Mutations in a minibinder against a DeoR family regulator

A phenylalanine in a loop is the landmark of this site on a DeoR family transcriptional regulator from Bacillota. The sequence shown may be just one domain of the protein.

Target: QDPTMVEKSSKHNQINQHIANYAASVVEQGDCIYLDAGSTTFEMIPFLINKDVTVVTNGLMHIEALVENNIRAYLLGGMMKSRTKALIGAMAQESMQKYRFDKCFLGANGVHEQLGFTTPDPEEALLKQMALTLANEGYFLIDESKFSEVAFAKIANVEDANIITNHLEIDLEKYKKQTNVIEADKQ

Starting binder: SEEARKKFERDSRNFVDFIGEKEEELEELSEEDTLNRTYTKQLITQTTEQFALYVKVYEEENG

Modelled complex:
Amino acid sequence: QDPTMVEKSSKHNQINQHIANYAASVVEQGDCIYLDAGSTTFEMIPFLINKDVTVVTNGLMHIEALVENNIRAYLLGGMMKSRTKALIGAMAQESMQKYRFDKCFLGANGVHEQLGFTTPDPEEALLKQMALTLANEGYFLIDESKFSEVAFAKIANVEDANIITNHLEIDLEKYKKQTNVIEADKQ
Amino acid sequence: SEEARKKFERDSRNFVDFIGEKEEELEELSEEDTLNRTYTKQLITQTTEQFALYVKVYEEENG
């Protein structure tokens, strides 16, 4: 269940920008990266200018923004899911297998200490999982609202990827025991 | 809690509907369409396994 874009964009835009800015700073000159379709990964794109990076994505909005910013980009094949504007399905999976990534940047709808990273759509979960296995380093871009939340489909275990988040009032110890948790606004 | 129970029931219905839909898709695919059959079988298997874990965790937290 997604809130309206207007009501959440002002608050989450600031949080997303901090997370996206840090995530972009992790990208090294000449990297090949995967950008997952999602609002926070979308916010990374302006910060990738002049890094001489190559980007693979399944996001319709992402490929358009990458082209507009003159960033070398490849779009996966597959079936377009209109709600998320993400490419999914057998051909998305098949085309992704042709790549290897230095880093991947993924979104999730929840992260739970036992259930891991989750999202509502199993087909999106499967593709995110594959990106993580094809990357040397994986990062989930998680704002505070996603902790202790569980969506229908599992992407990966907590230990399988780094977490980039905003500063949280809650205790993150149960996640920090399993993986690297980076609070972007403290960087 | 009541909110957690309602969410779990909704997710369980979504699981059943999803699996049913994918099983129908598998039945309609040509036997020669190896790519789509393999993908659909993978999706069914992984979703089923992941939902079993979800049920276990739900029962541990709400039992």

All structures and all reported effects on binding come from computation, not experiment.

The binder has 63 residues, so every residue numbered higher belongs to the target. Initially, the binder's first helix lies by that phenylalanine, Phe152, and by Pro122. Its second helix runs from Ala90, past Glu123 and Leu126, to Leu115 and His112. Each variant is built on and compared with the reference, the best design so far.

1. Engagement of the target by the F18I+L35M variant is predicted to wane sharply. Ile18 leaves Pro122 for Phe152, and the binder's Lys22 loses its salt bridge to Glu123. Met35 keeps leucine's contacts with Ala90, Met91 and Glu94, which makes position 18 the likelier cause.

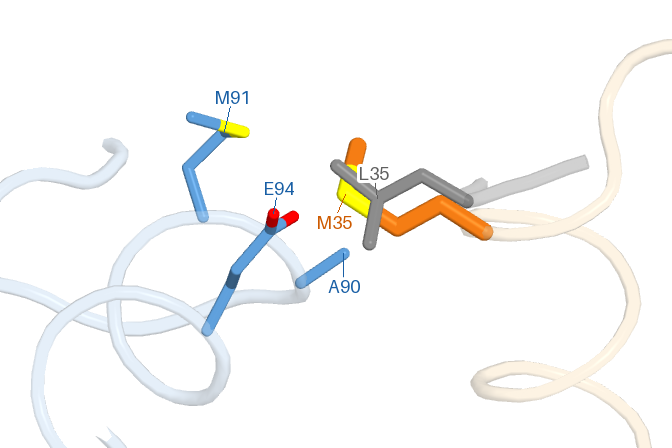
L35M beside target Ala90, Met91 and Glu94, with the old side chain gray, the new one orange and the target's residues blue. Throughout, dashed lines are the polar contacts of just the one model drawn; the text goes by what most predictions agree on, which may be fewer bonds.

2. The L35N+L43K variant is predicted to bind far less avidly than the reference. No reliable bound structure emerges. Both leucines offered nonpolar surface, Leu35 near Ala90 and Leu43 against Pro122, Glu123 and Leu126, and either polar replacement could be responsible.

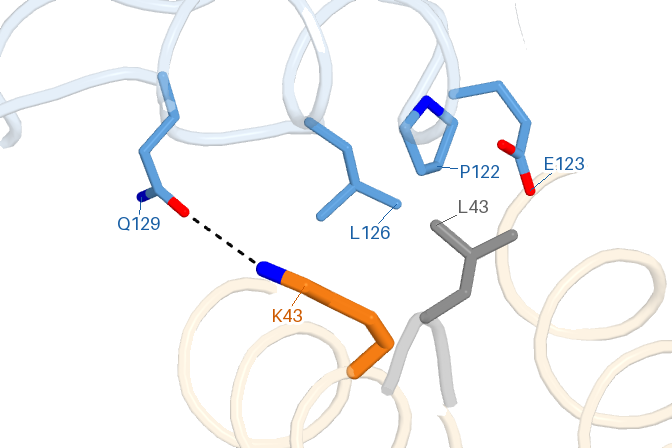
L43K with target Pro122, Glu123, Leu126 and Gln129.

3. If L43R alone is introduced, binding is expected to weaken greatly. Again the binder cannot be placed with confidence. Although Glu123 offers an opposite charge, the space between Pro122 and Leu126 apparently needs a hydrophobic occupant, which could also explain the previous result.

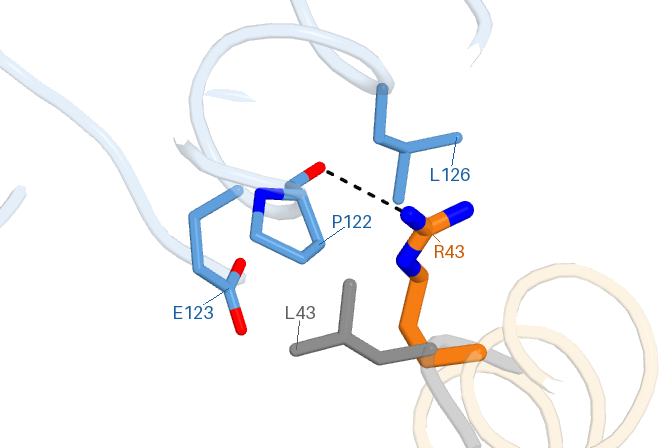
L43R with target Pro122, Glu123 and Leu126.

4. Where F18L+Q42F is made, predicted affinity falls steeply. Leu18 still meets Pro122 and also reaches Phe152, but lacks the flat aromatic face that suits a proline ring. Phe42 stays against Leu126 yet cannot make glutamine's hydrogen bond to Gln93. Either loss may matter.

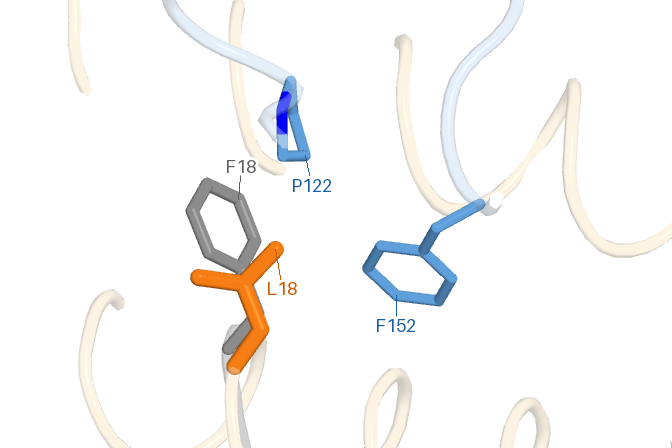
F18L with target Pro122 and Phe152.

5. Modelled engagement by the N14K variant intensifies. Asn14 only grazed Phe152, whereas lysine rests against it, probably because its long hydrocarbon stem can cover the ring while its charge stays solvated. This variant becomes the reference.

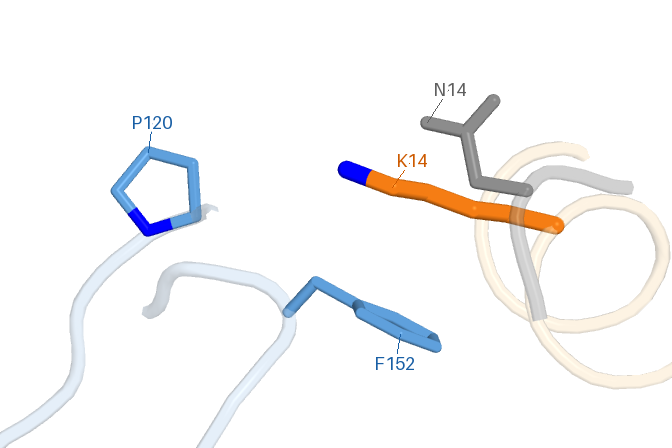
N14K with target Pro120 and Phe152.

6. The F15T+F18R variant is expected to bind much less avidly than the reference. Thr15 still touches Phe152, and Arg18 keeps Pro122 while adding a hydrogen bond to the Pro120 backbone. That bond seemingly cannot make up for the aromatic surface removed.

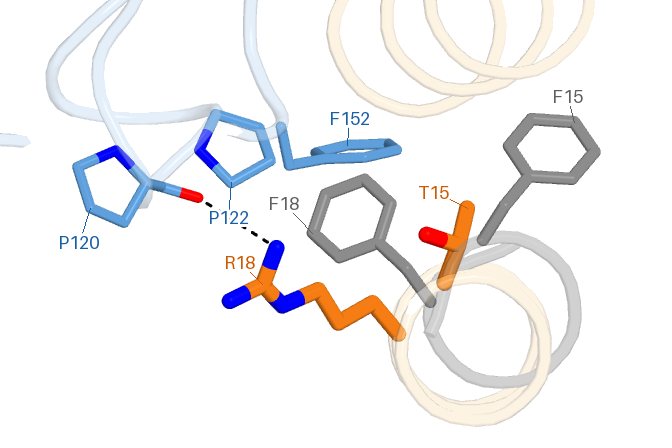
F18R and F15T with target Pro120, Pro122 and Phe152.

7. With K14R+V57M, binding is expected to weaken. Arg14 retains Phe152 and hydrogen-bonds to the Pro120 backbone. Met57 meets Gln114 and Leu115 as valine did, but the binder's Leu53 loses Leu115 and its Tyr54 loses Val150. The longer methionine may push this end of the helix away.

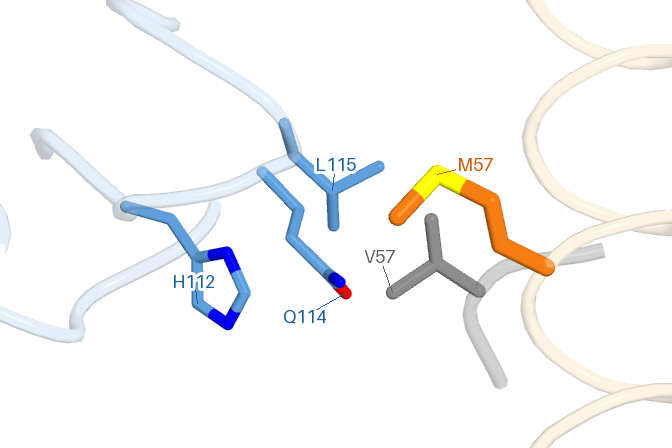
V57M with target His112, Gln114 and Leu115.

8. Where F15I+F18Q is made, computed affinity drops heavily. Ile15 remains against Phe152, but Gln18 gives up Pro122 and finds no lasting partner, while Lys14 slips off Phe152. Every variant so far that removes the ring at position 18 has fared badly, though always with a second mutation present.

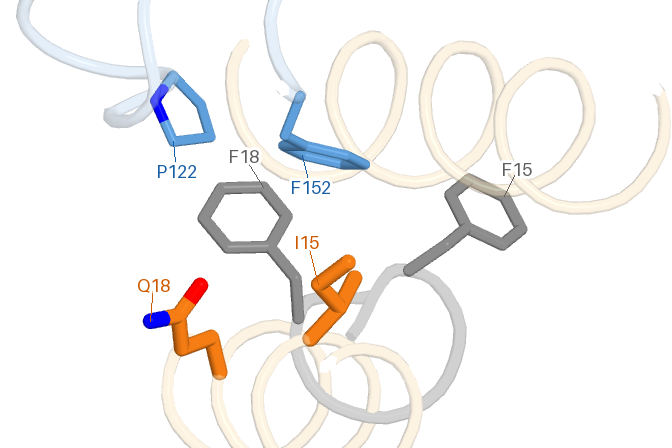
F15I and F18Q with target Pro122 and Phe152.

9. Predicted engagement by the Y39I+E61D variant declines severely. Tyr39 spanned Gly89, Ala90, Gln93, Glu123 and Leu126 and hydrogen-bonded to Glu123; isoleucine reaches only Ala90 and Gln93. The shorter Asp61 loses glutamate's hydrogen bond to His112. Both mutations sacrifice reach, and their costs cannot be separated.

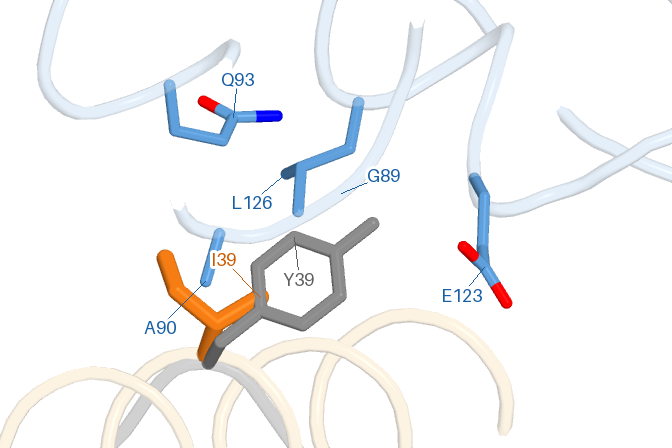
Y39I with target Gly89, Ala90, Gln93, Glu123 and Leu126.

10. The D11F+F18Y variant is predicted to bind more avidly than the reference. Asp11 hardly reached Phe152, while Phe11 lies against both it and Ala151. Tyr18 keeps a ring on Pro122 and also meets Phe152. Enclosing this hydrophobic loop plausibly outweighs the losses, which include the Lys22 salt bridge to Glu123. Both mutations are carried forward.

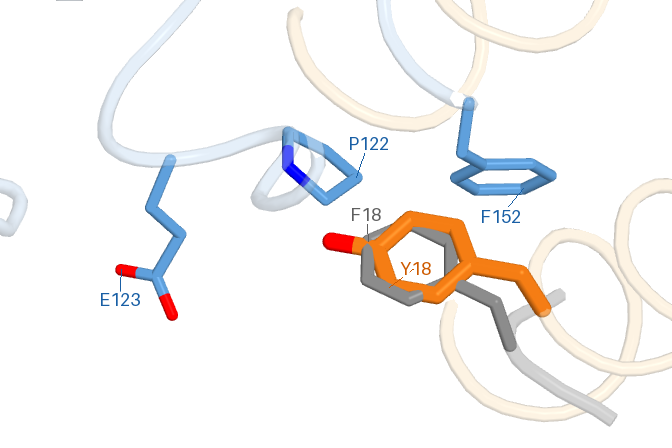
F18Y with target Pro122, Glu123 and Phe152.

11. If Q42H+Q46M is introduced, binding is predicted to stay about the same. Both positions remain against Leu126, and Met46 extends to Pro122. The added nonpolar contact brings no evident net benefit, and the reference stands.

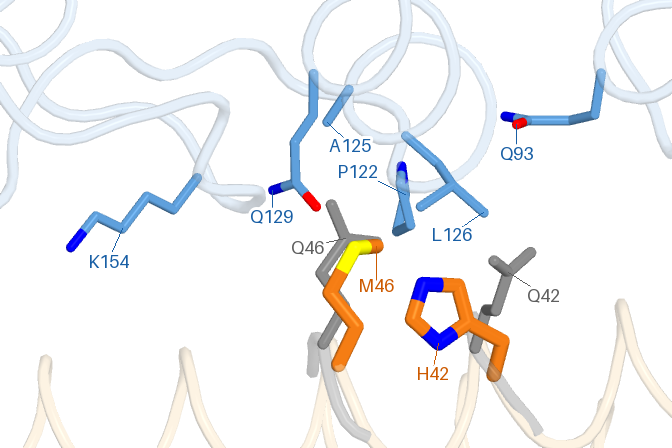
Q46M and Q42H with target Gln93, Pro122, Ala125, Leu126, Gln129 and Lys154.

12. Where N36G is made, predicted affinity is preserved. Asn36 only brushed Ala90, and glycine makes no lasting contact. The binder's Leu35 also loses Met91 and Glu94, suggesting that this edge contributes little. The mutation is not kept.

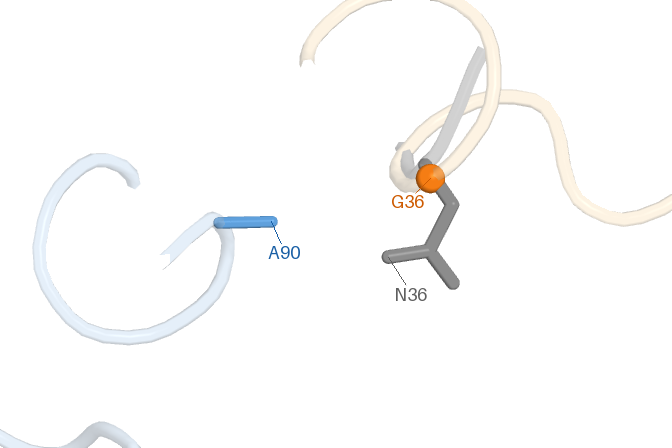
N36G with target Ala90.

13. Modelled engagement by the K14W+Y39N variant wanes. Trp14 takes over lysine's contact with Phe152, but Asn39 touches only Ala90, abandoning the rest of tyrosine's footprint and its hydrogen bond to Glu123. That loss is the more apparent explanation.

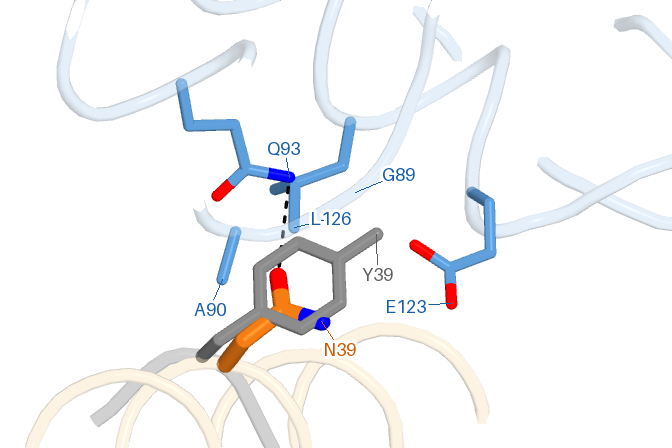
Y39N with target Gly89, Ala90, Gln93, Glu123 and Leu126.

14. The Y39K+Q42M variant is expected to bind less avidly than the reference. Lys39 forms a salt bridge with Glu123 and keeps Gly89 and Ala90, but misses Gln93 and Leu126. Met42 meets Leu126 as glutamine did. A complementary charge seems a poor substitute for the broad tyrosine ring.

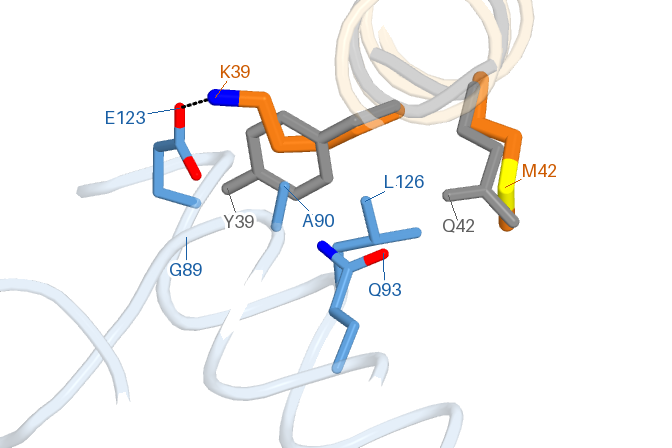
Y39K and Q42M with target Gly89, Ala90, Gln93, Glu123 and Leu126.

15. With L43F+Y54L, binding is expected to weaken greatly. Phe43 has the same neighbours as leucine, Pro122, Glu123 and Leu126, while Leu54 scarcely reaches Leu115, which tyrosine lay against. The binder's Phe15 also loses Phe152. Crowding at position 43, a gap at 54, or both could be responsible.

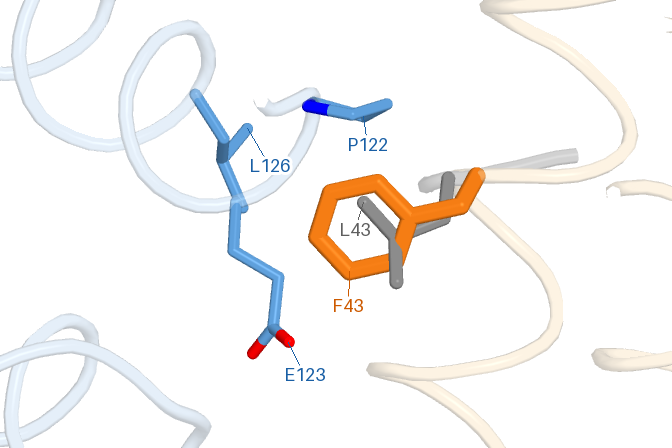
L43F with target Pro122, Glu123 and Leu126.

16. Where K7Q+Q50G is made, predicted affinity climbs. Gln7 preserves lysine's hydrogen bond to the Val150 backbone, and Gly50 largely relinquishes Lys154. Elsewhere, Phe11 gains Val150, Lys14 hydrogen-bonds to the Pro120 backbone, and Thr47 regains Phe152, though Tyr18 loses it. Removing bulk may let the helices settle closer, but similar shifts appear in variants predicted to be weaker, so the contacts leave the gain unexplained. This variant becomes the reference.

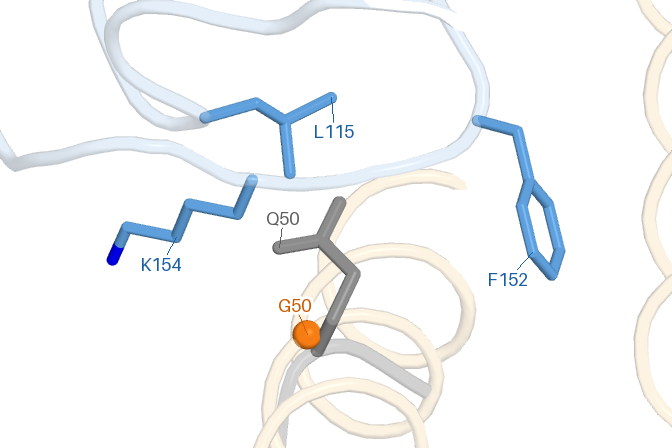
Q50G with target Leu115, Phe152 and Lys154.

17. Computed engagement by the F15N+Y54F variant persists essentially unchanged. Asn15 still touches Phe152, and Phe54 keeps Leu115 and Val150. The hydroxyl at 54 looks dispensable, as does the ring at 15 now that Phe11 is present. Neither mutation is adopted.

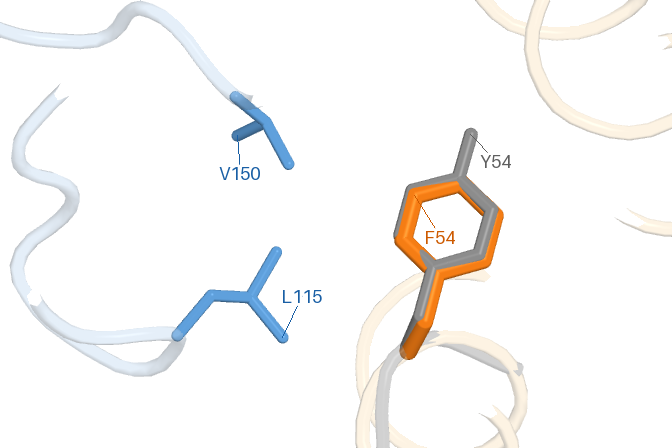
Y54F with target Leu115 and Val150.

18. The L35V+Q46G variant is predicted to bind about as well as the reference. Val35 keeps Glu94 but loses Ala90, and Gly46 gives up both Leu126 and a hydrogen bond to Gln129. These contacts appear expendable, and the reference is retained.

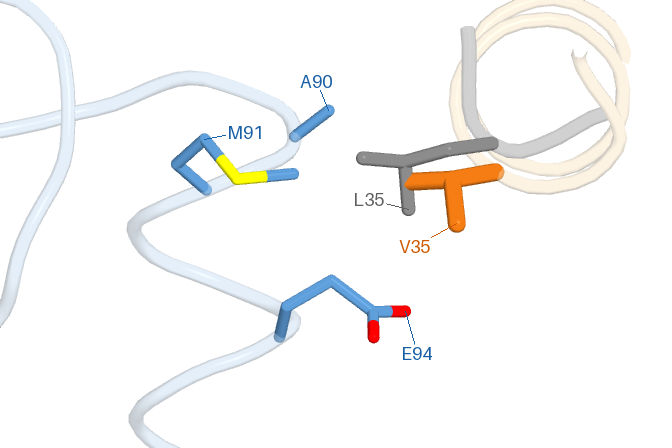
L35V with target Ala90, Met91 and Glu94.

The best design overall is variant 16, which carries K7Q+D11F+N14K+F18Y+Q50G. Its interface is modelled with confidence, and it is predicted to bind far better than the starting binder.

Final binder: SEEARKQFERFSRKFVDYIGEKEEELEELSEEDTLNRTYTKQLITQTTEGFALYVKVYEEENG

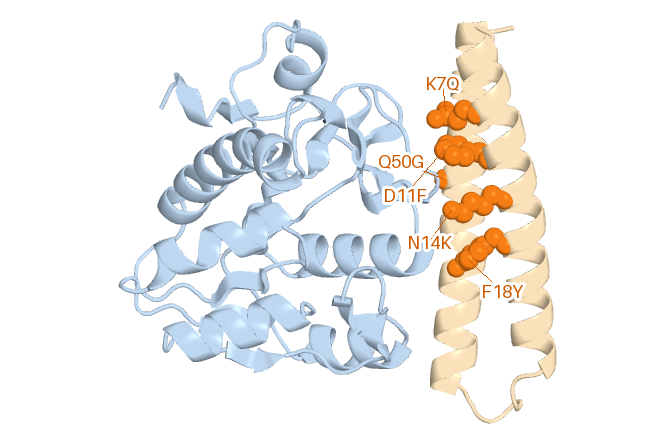
The whole final complex, with the target pale blue, the binder pale orange and side chains that differ from the start as orange spheres.

The predictions favor surrounding the target's Phe152 with hydrocarbon, supplied here by Phe11 and the stem of Lys14, and holding an aromatic ring at position 18 against Pro122. On the second helix they favor Leu43 between Pro122 and Leu126, Tyr39 stretching from Ala90 to Glu123, and an aromatic residue at 54 with compact Val57 beside Leu115. Gln7 and Gly50 are favored as a pair. Positions 15, 35, 36, 42 and 46 tolerate at least some substitutions. Only the effects of N14K, L43R and N36G are seen in isolation, so the other preferences are inferred from paired mutations.

The clearest thing to avoid is a positive charge at position 43. The predictions also disfavor giving up the rings at 18 and 39, even for a new hydrogen bond or salt bridge, and more tentatively disfavor added bulk at 43 or 57.